The starting design is a 78-residue helical minibinder that rests its second and third helices against the head-to-tail stopper from Nocardia.

Target sequence: MLPTPYTVVVSDYSERHTEAGRLVTEWTPRSQREPVYGWGPPQTSEPKIIGYDRLVVEVELLAPPTFSVKPNDRVRLGGSDYRVIGYAEDYTHGPFGFRPGVVVNLRRFEG

Starting binder sequence: SQEEMKAEIRKQIEELEKMDREGKTDGMPKDVYRNMKFMIKLGKRRAKSPNSPSLASLLRAIIPYLKQLLIIIAKLNQ

The two are predicted to dock like this:
């Protein structure tokens, strides 16, 4: 496992229904900060666009293979809050069984 | 030093990107190729970061990985 020089806060998205059937959405911060390799804007001359909704990726988060998030989870890094777009891009298969990590695509949430 | 490690990483990445442009990675299994692309992305970002003790550990771990990728490419093209 490659060393992880930084940490971020992940808040898990969840849904529940009240007794009246109303949908309630919640974001629950994890108790421990999650280790990561770092982050920054996509390193391309064109906007990185992903997903069925064609959402623009503003930040790519590089994280170890054990980093787990799902769509609509929130990540706090660099003093700002971001929304996870889609599922992590899995790069976990490598030479001789080595698993380097995943790319998590992030966008500022509107709110 | 961290600057020496960054210079080595930049050199390794330039060589990997050259091999890729020349088609010498065409024989890689798909997953190995994706792994190479991830390591290039990681190395580029971390080579631009300010020095720190925690960064040094990551840089030190990246170098042998990039060397293994270059060795794989060389074997594919023997």
């Amino acid at each position: 496992m490659l060393p992880t020089p930084y940490t971020v806060v992940v808040s898990d998205y969840s849904e529940r229904h009240t007794e009246a059937g109303r949908l309630v959405t919640e974001w629950t911060p994890r108790s421990q900060r999650e280790p990561v390799y770092g982050w920054g804007p996509p390193q391309t001359s064109e906007p990185k666009i992903i997903g069925y909704d064609r959402l623009v990726v503003e930040v790519e988060l590089l994280a170890p293979p054990t980093f787990s998030v799902k769509p609509n989870d929130r990540v706090r890094l660099g003093g700002s809050d971001y929304r996870v777009i889609g599922y992590a891009e899995d790069y976990t298969h490598g030479p001789f069984g080595f698993r380097p990590g995943v790319v998590v695509n992030l966008r500022r949430f509107e709110g | 030093s961290q600057e020496e490690m960054k210079a080595e990483i930049r050199k390794q990445i330039e060589e990997l990107e050259k091999m890729d442009r020349e088609g010498k990675t065409d024989g890689m299994p798909k997953d190995v190729y994706r792994n190479m692309k991830f390591m290039i992305k990681l190395g580029k970002r971390r080579a631009k970061s300010p020095n720190s003790p925690s960064l040094a550990s990551l840089l030190r771990a990246i170098i042998p990985y990039l060397k293994q990728l270059l060795i794989i490419i060389a074997k594919l093209n023997q």

All structures and binding effects here are computed estimates, and none has been measured.

Helix 2 sets Phe38 among target Tyr37, Leu62, Tyr91 and Pro100 through Val103, with the binder's Leu42 alongside. On the same helix, Lys41 forms a salt bridge with target Glu60, while Arg45 and Arg46 supply hydrogen bonds. Helix 3 lies against loops, with Leu58 on target Leu2, Pro3 and Pro5, and the binder's Tyr65 on target Phe98. Substitutions always refer to the binder.

## Round 1: positions 35, 38 and 54

The predicted verdict on Asn35 to His, Phe38 to Trp and Ser54 to Leu is greatly reduced binding. Originally, Asn35 touches target Pro100, as does the binder's Phe38, and Ser54 meets target Pro5. The variant cannot be placed reliably. Tryptophan may be too large for the phenylalanine's site, but the substitutions cannot be judged separately, and all are dropped.

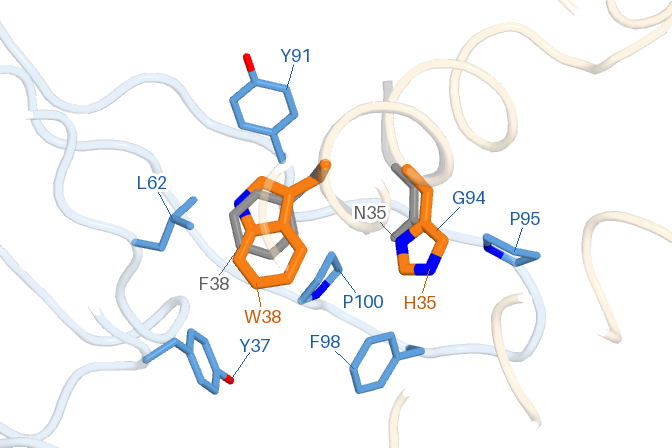
Phe38 to Trp and Asn35 to His, with old side chains gray, new ones orange and target residues, including Tyr37, Tyr91 and Pro100, blue. Dashes in these pictures mark polar contacts in a single prediction; the text goes by what most predictions agree on, which may be fewer bonds.

## Round 2: position 38

Predicted affinity following Phe38 to Leu turns out lower. No dependable bound arrangement emerges. Leucine is hydrophobic but smaller and not flat, so it probably cannot span the patch from target Tyr37 to Val103 as the ring does. Phe38 stays.

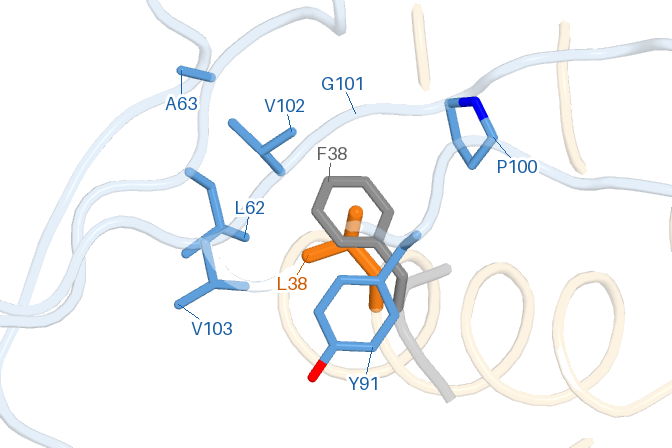
Phe38 to Leu, overlaid on the earlier pose beside target Leu62, Tyr91 and Pro100.

## Round 3: positions 45 and 58

If we introduce Arg45 to His and Leu58 to Tyr, we can expect looser binding. Arg45 hydrogen-bonds to the backbone of target Pro41, and the binder's Leu58 fits against the target's N-terminal loop. Histidine may fall short, or tyrosine may crowd the loop, but the variant's position is too uncertain to tell. Neither is kept.

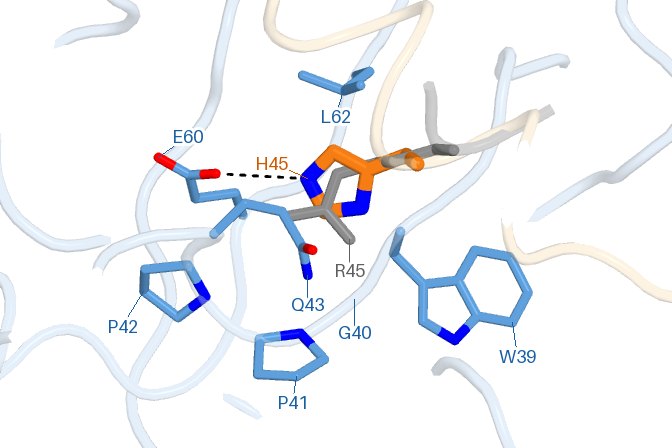
Arg45 to His near target Gly40, Pro41 and Glu60.

## Round 4: positions 41 and 55

Versus the best design so far, the variant with Lys41 to Glu and Leu55 to Ile is predicted to be much the weaker binder. It finds no convincing placement and is discarded. Leu55 only grazes target Pro5, so suspicion falls on the charge reversal, which would turn the salt bridge with target Glu60 into repulsion, though it is not tested alone.

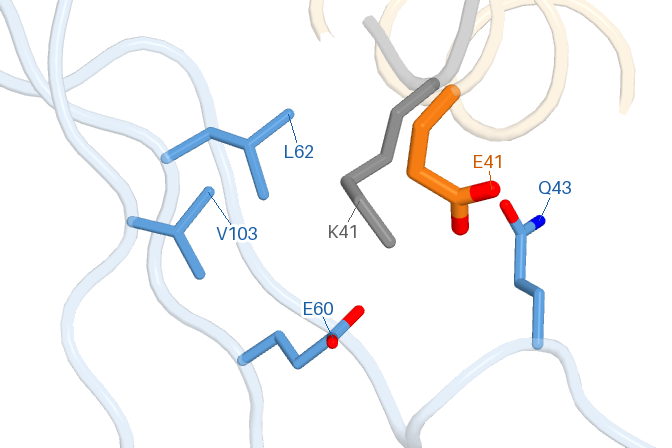
Lys41 to Glu, overlaid on the earlier pose beside target Glu60 and Leu62.

## Round 5: positions 32 and 55

Val32 to Asp with Leu55 to Gln is classed as affinity-enhancing in the prediction. On helix 2, Asp32 keeps valine's contact with target Pro95 and adds target Phe96. On helix 3, Gln55 settles against target Pro5, which leucine hardly reached. The binder's Arg34, Arg45 and Arg46 also gain hydrogen bonds to the target backbone at Asp90, Gly40 and Tyr37, respectively. Polar side chains may suit these loop-facing positions and let the helices seat better. Both are carried forward, with the credit undivided.

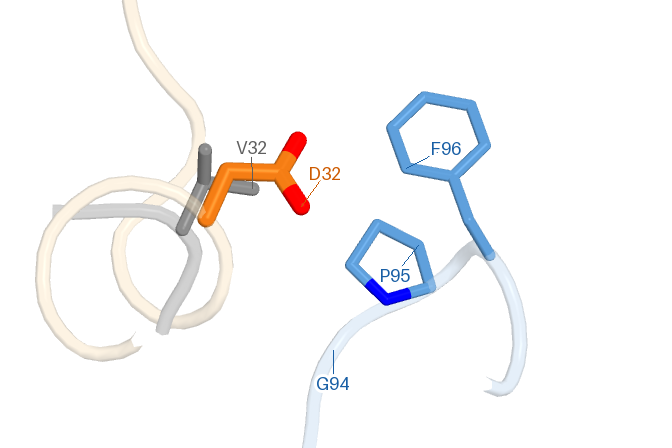
Val32 to Asp beside target Gly94, Pro95 and Phe96.

## Round 6: positions 38, 45 and 61

The variant with Phe38 to Ser, Arg45 to Met and Ala61 to Val is expected to bind far more weakly than the best design so far. No trustworthy pose results. Serine gives up the ring's broad packing, methionine cannot reproduce arginine's polar bonds, and valine adds bulk at target Pro3. Losing the ring plausibly contributes, given round 2. None is retained.

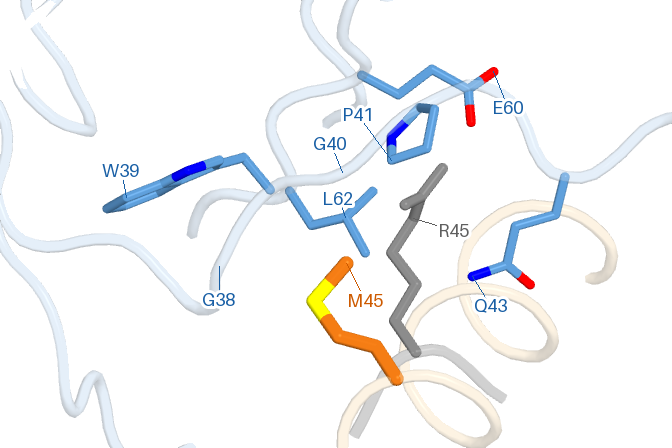
Arg45 to Met near target Trp39, Gly40 and Glu60.

## Round 7: position 44

The computed verdict on Lys44 to His is essentially unchanged binding. Either side chain merely brushes target Gln43 from helix 2, so little seems to be at stake. A new hydrogen bond from the binder's Asn35 to the backbone of target Tyr91 brings no evident benefit, and Lys44 stays.

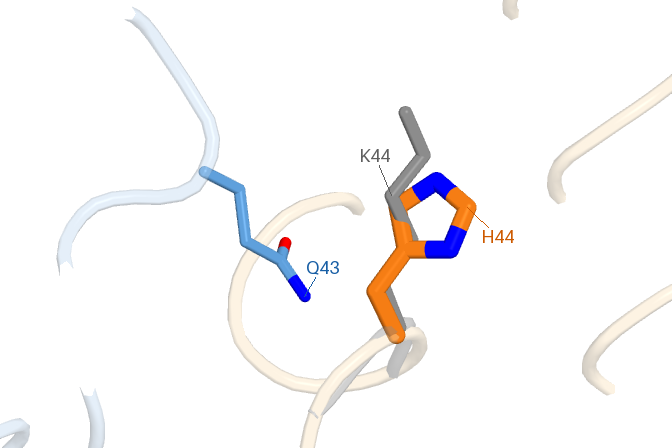
Lys44 to His beside target Gln43.

## Round 8: positions 45 and 55

Modelled affinity following Arg45 to His and Gln55 to Trp turns out lower. His45 loses arginine's hydrogen bonds to the backbone of target Gly40 and Pro41, and the salt bridge to target Glu60 becomes a hydrogen bond. Trp55 reaches and hydrogen-bonds to target Tyr6, but the binder's Arg46 loses its hold on that residue and on the backbone of target Tyr37. The new contacts apparently fail to repay those lost, and both substitutions are dropped.

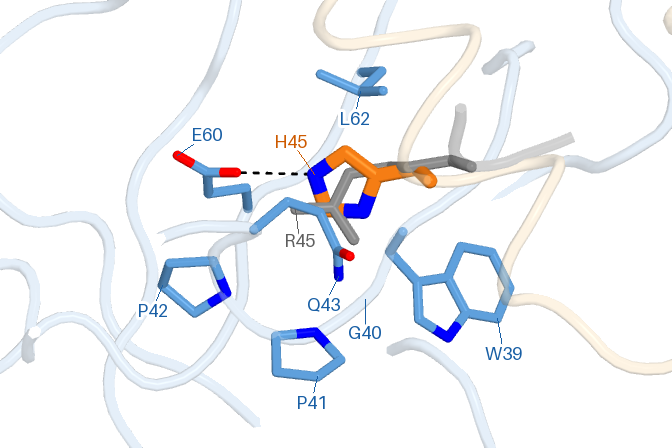
Arg45 to His among target Gly40, Gln43, Glu60 and Leu62.

## Round 9: position 54

Introducing Ser54 to Gly leaves predicted binding about steady. On helix 3, serine now only skims target Pro5 and Tyr6, and glycine skims the proline alone. The binder's Gln55 also slips off that proline, suggesting these light contacts matter little. Ser54 remains.

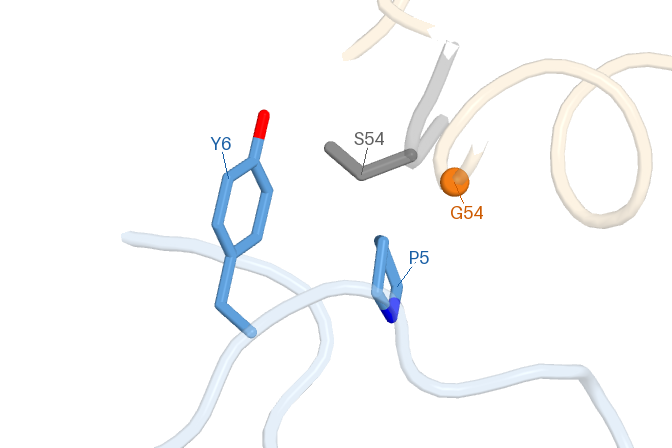
Ser54 to Gly beside target Pro5 and Tyr6.

## Round 10: position 58

Versus the best design so far, the Leu58 to Gly variant is computed to be the weaker binder. Leucine covers target Leu2, Pro3, Pro5 and Tyr37, whereas glycine scarcely reaches target Pro3. Nearby contacts rearrange, and the binder's Arg46 lets go of target Tyr6. Lost hydrophobic packing is the likely cost, perhaps compounded by glycine's tendency to loosen helices. Leu58 stays.

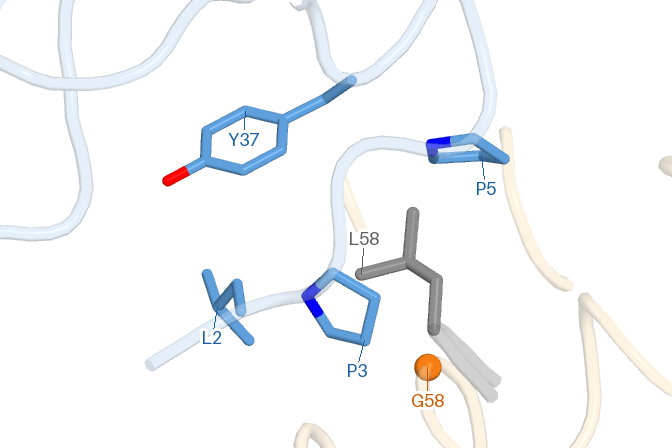
Leu58 to Gly facing target Leu2, Pro3, Pro5 and Tyr37.

## Round 11: positions 31, 35 and 65

The combination of Asp31 to Asn, Asn35 to Glu and Tyr65 to Val is predicted to be affinity-preserving. Position 31 still meets target His93 and Gly94, and position 35 still meets target Pro100, despite the altered charges. Val65 loses tyrosine's contact with target Phe98, so the tyrosine looks dispensable, unless opposing effects cancel. The set is not adopted.

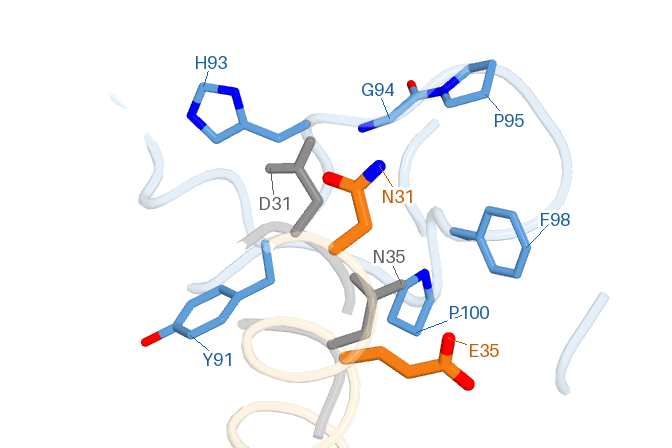
Asn35 to Glu and Asp31 to Asn near target His93, Gly94 and Pro100.

## Round 12: position 38

The Phe38 to Lys variant is expected to show far weaker binding than the best design so far. The binder shifts to a different pose, in which Lys38 touches target Phe96 and none of the ring's former partners. Burying a charge in that hydrophobic patch is presumably too costly. Phe38 is retained.

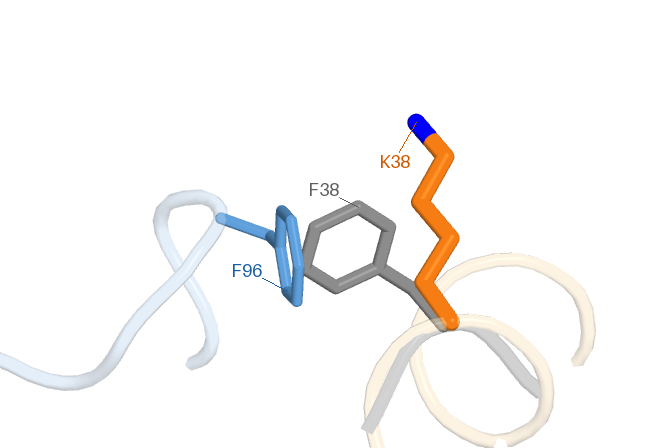
Phe38 to Lys beside target Phe96, with the earlier binder overlaid on the variant's pose.

## Round 13: position 42

For Leu42 to Phe, the modelled verdict is sharply reduced binding. Leucine shares target Tyr37 and Leu62 with the binder's Phe38, one helical turn away. The variant has no reliable placement, which suggests that another ring does not fit here, however hydrophobic it is. Leu42 stays.

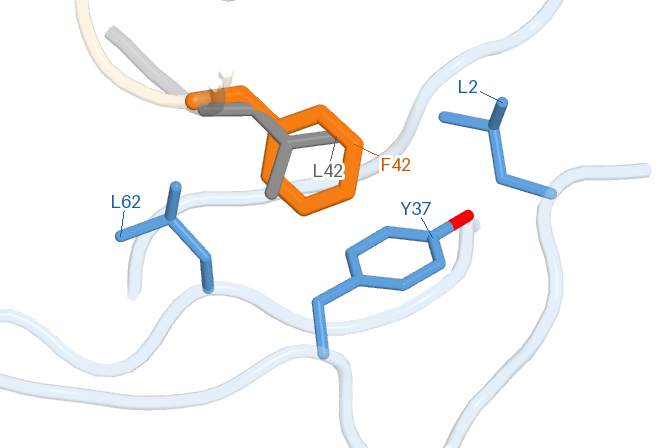
Leu42 to Phe near target Leu2, Tyr37 and Leu62.

## Round 14: position 65

Predicted affinity following Tyr65 to Lys turns out higher. Lysine lies against target Phe98, as tyrosine did, and the binder's Met39 now reaches that ring too. A long, flexible chain may preserve the contact that valine lost while leaving room for methionine. Its charge could also favor an aromatic neighbor, though the contacts do not establish that. Lys65 is carried forward.

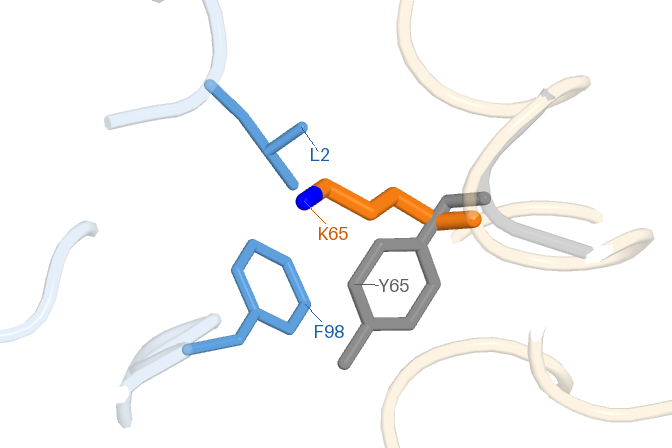
Tyr65 to Lys beside target Leu2 and Phe98.

## Round 15: position 38

If we introduce Phe38 to Leu into this updated design, the prediction is much looser binding. Leucine keeps target Tyr91 and Pro100 through Val103 but misses target Tyr37 and Leu62. The binder's Arg34 also loses its hydrogen bond to the backbone of target Asp90. This supports the idea that the ring is needed to bridge the whole patch, and Phe38 stays.

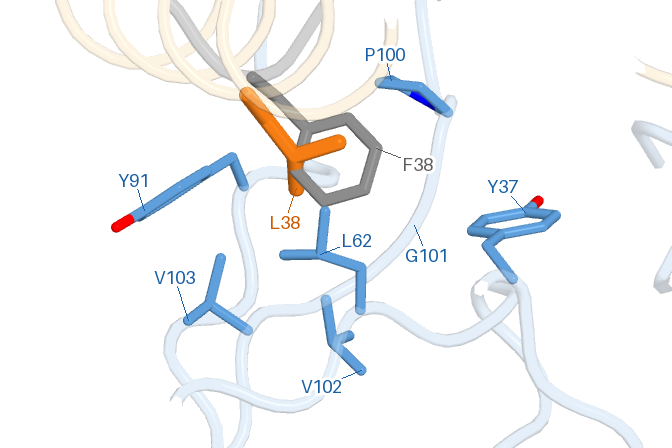
Phe38 to Leu among target Tyr37, Leu62, Tyr91 and Val103.

## Round 16: positions 20, 45 and 53

Versus the best design so far, the variant with Asp20 to Glu, Arg45 to Ile and Pro53 to Ser is predicted to be the stronger binder. Ile45 gives up the hydrogen bond to the backbone of target Pro41 and rests on target Trp39 and Leu62, a plausible home for a branched hydrophobic side chain. The binder's Lys41 meanwhile leaves target Leu62 and Val103. Position 20 on helix 1 and position 53 on helix 3 make no lasting target contact before or after, but could affect the fold. All three are carried forward, their separate contributions unknown.

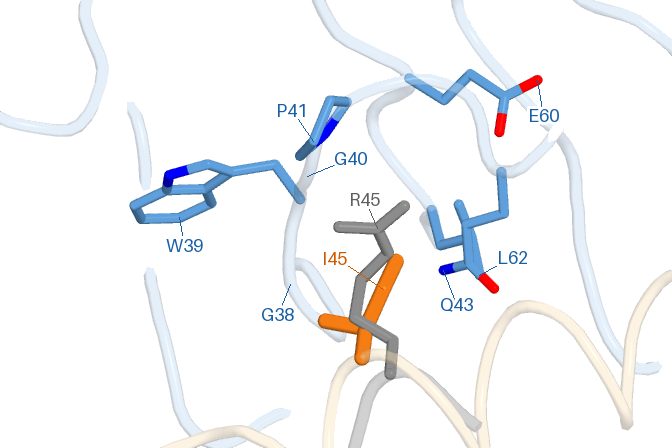
Arg45 to Ile near target Trp39, Pro41 and Leu62.

## Round 17: positions 41, 44 and 57

Together, Lys41 to Arg, Lys44 to Arg and Ser57 to Leu are computed to be affinity-lowering. Arg41 keeps the salt bridge with target Glu60, adds packing against target Gln43 and Leu62, and avoids lysine's close approach to target Lys48. Arg44 largely withdraws from target Gln43, while Leu57 touches target Pro3 as serine did. These contacts do not explain the decline. None of the substitutions is kept.

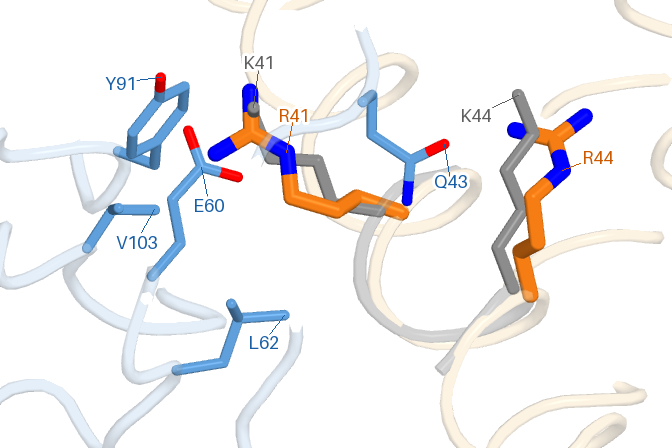
Lys41 to Arg and Lys44 to Arg near target Gln43, Glu60 and Leu62.

## The design and its target

The best design overall comes from round 16 and is predicted to bind far better than the start. It carries Asp20 to Glu, Val32 to Asp, Arg45 to Ile, Pro53 to Ser, Leu55 to Gln and Tyr65 to Lys.

Final binder sequence: SQEEMKAEIRKQIEELEKMEREGKTDGMPKDDYRNMKFMIKLGKIRAKSPNSSSQASLLRAIIPKLKQLLIIIAKLNQ

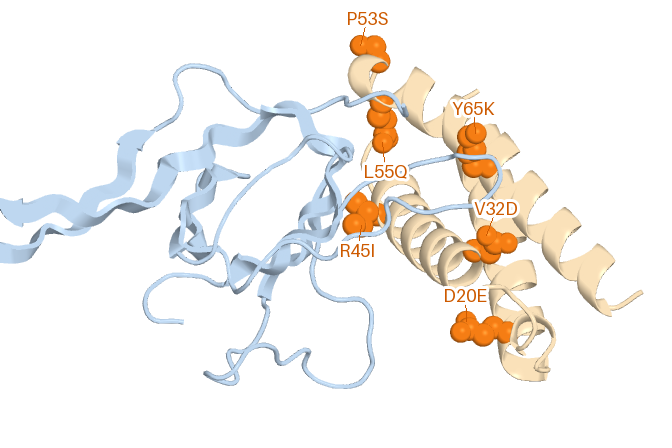
The final complex, with the target pale blue, the binder pale orange and side chains that differ from the start as orange spheres.

The predictions favor a closely fitted hydrophobic center: phenylalanine at binder position 38, leucine at 42 against target Tyr37 and Leu62, and leucine at 58 against the target's N-terminal loop. Around it, the favored designs keep a positive charge at 41 facing target Glu60, and hydrogen-bonding arginines at 34 and 46. Lysine is preferred at 65, beside target Phe98. Polar residues at 32 and 55 and isoleucine at 45 also look useful, though only tested in combinations, while positions 31, 35, 44 and 54 appear tolerant.

The predictions argue against shrinking or charging position 38, putting a ring at 42 and stripping the side chain from 58. With less certainty, because other substitutions came along, they also disfavor tryptophan at 38, glutamate at 41 and histidine at 45.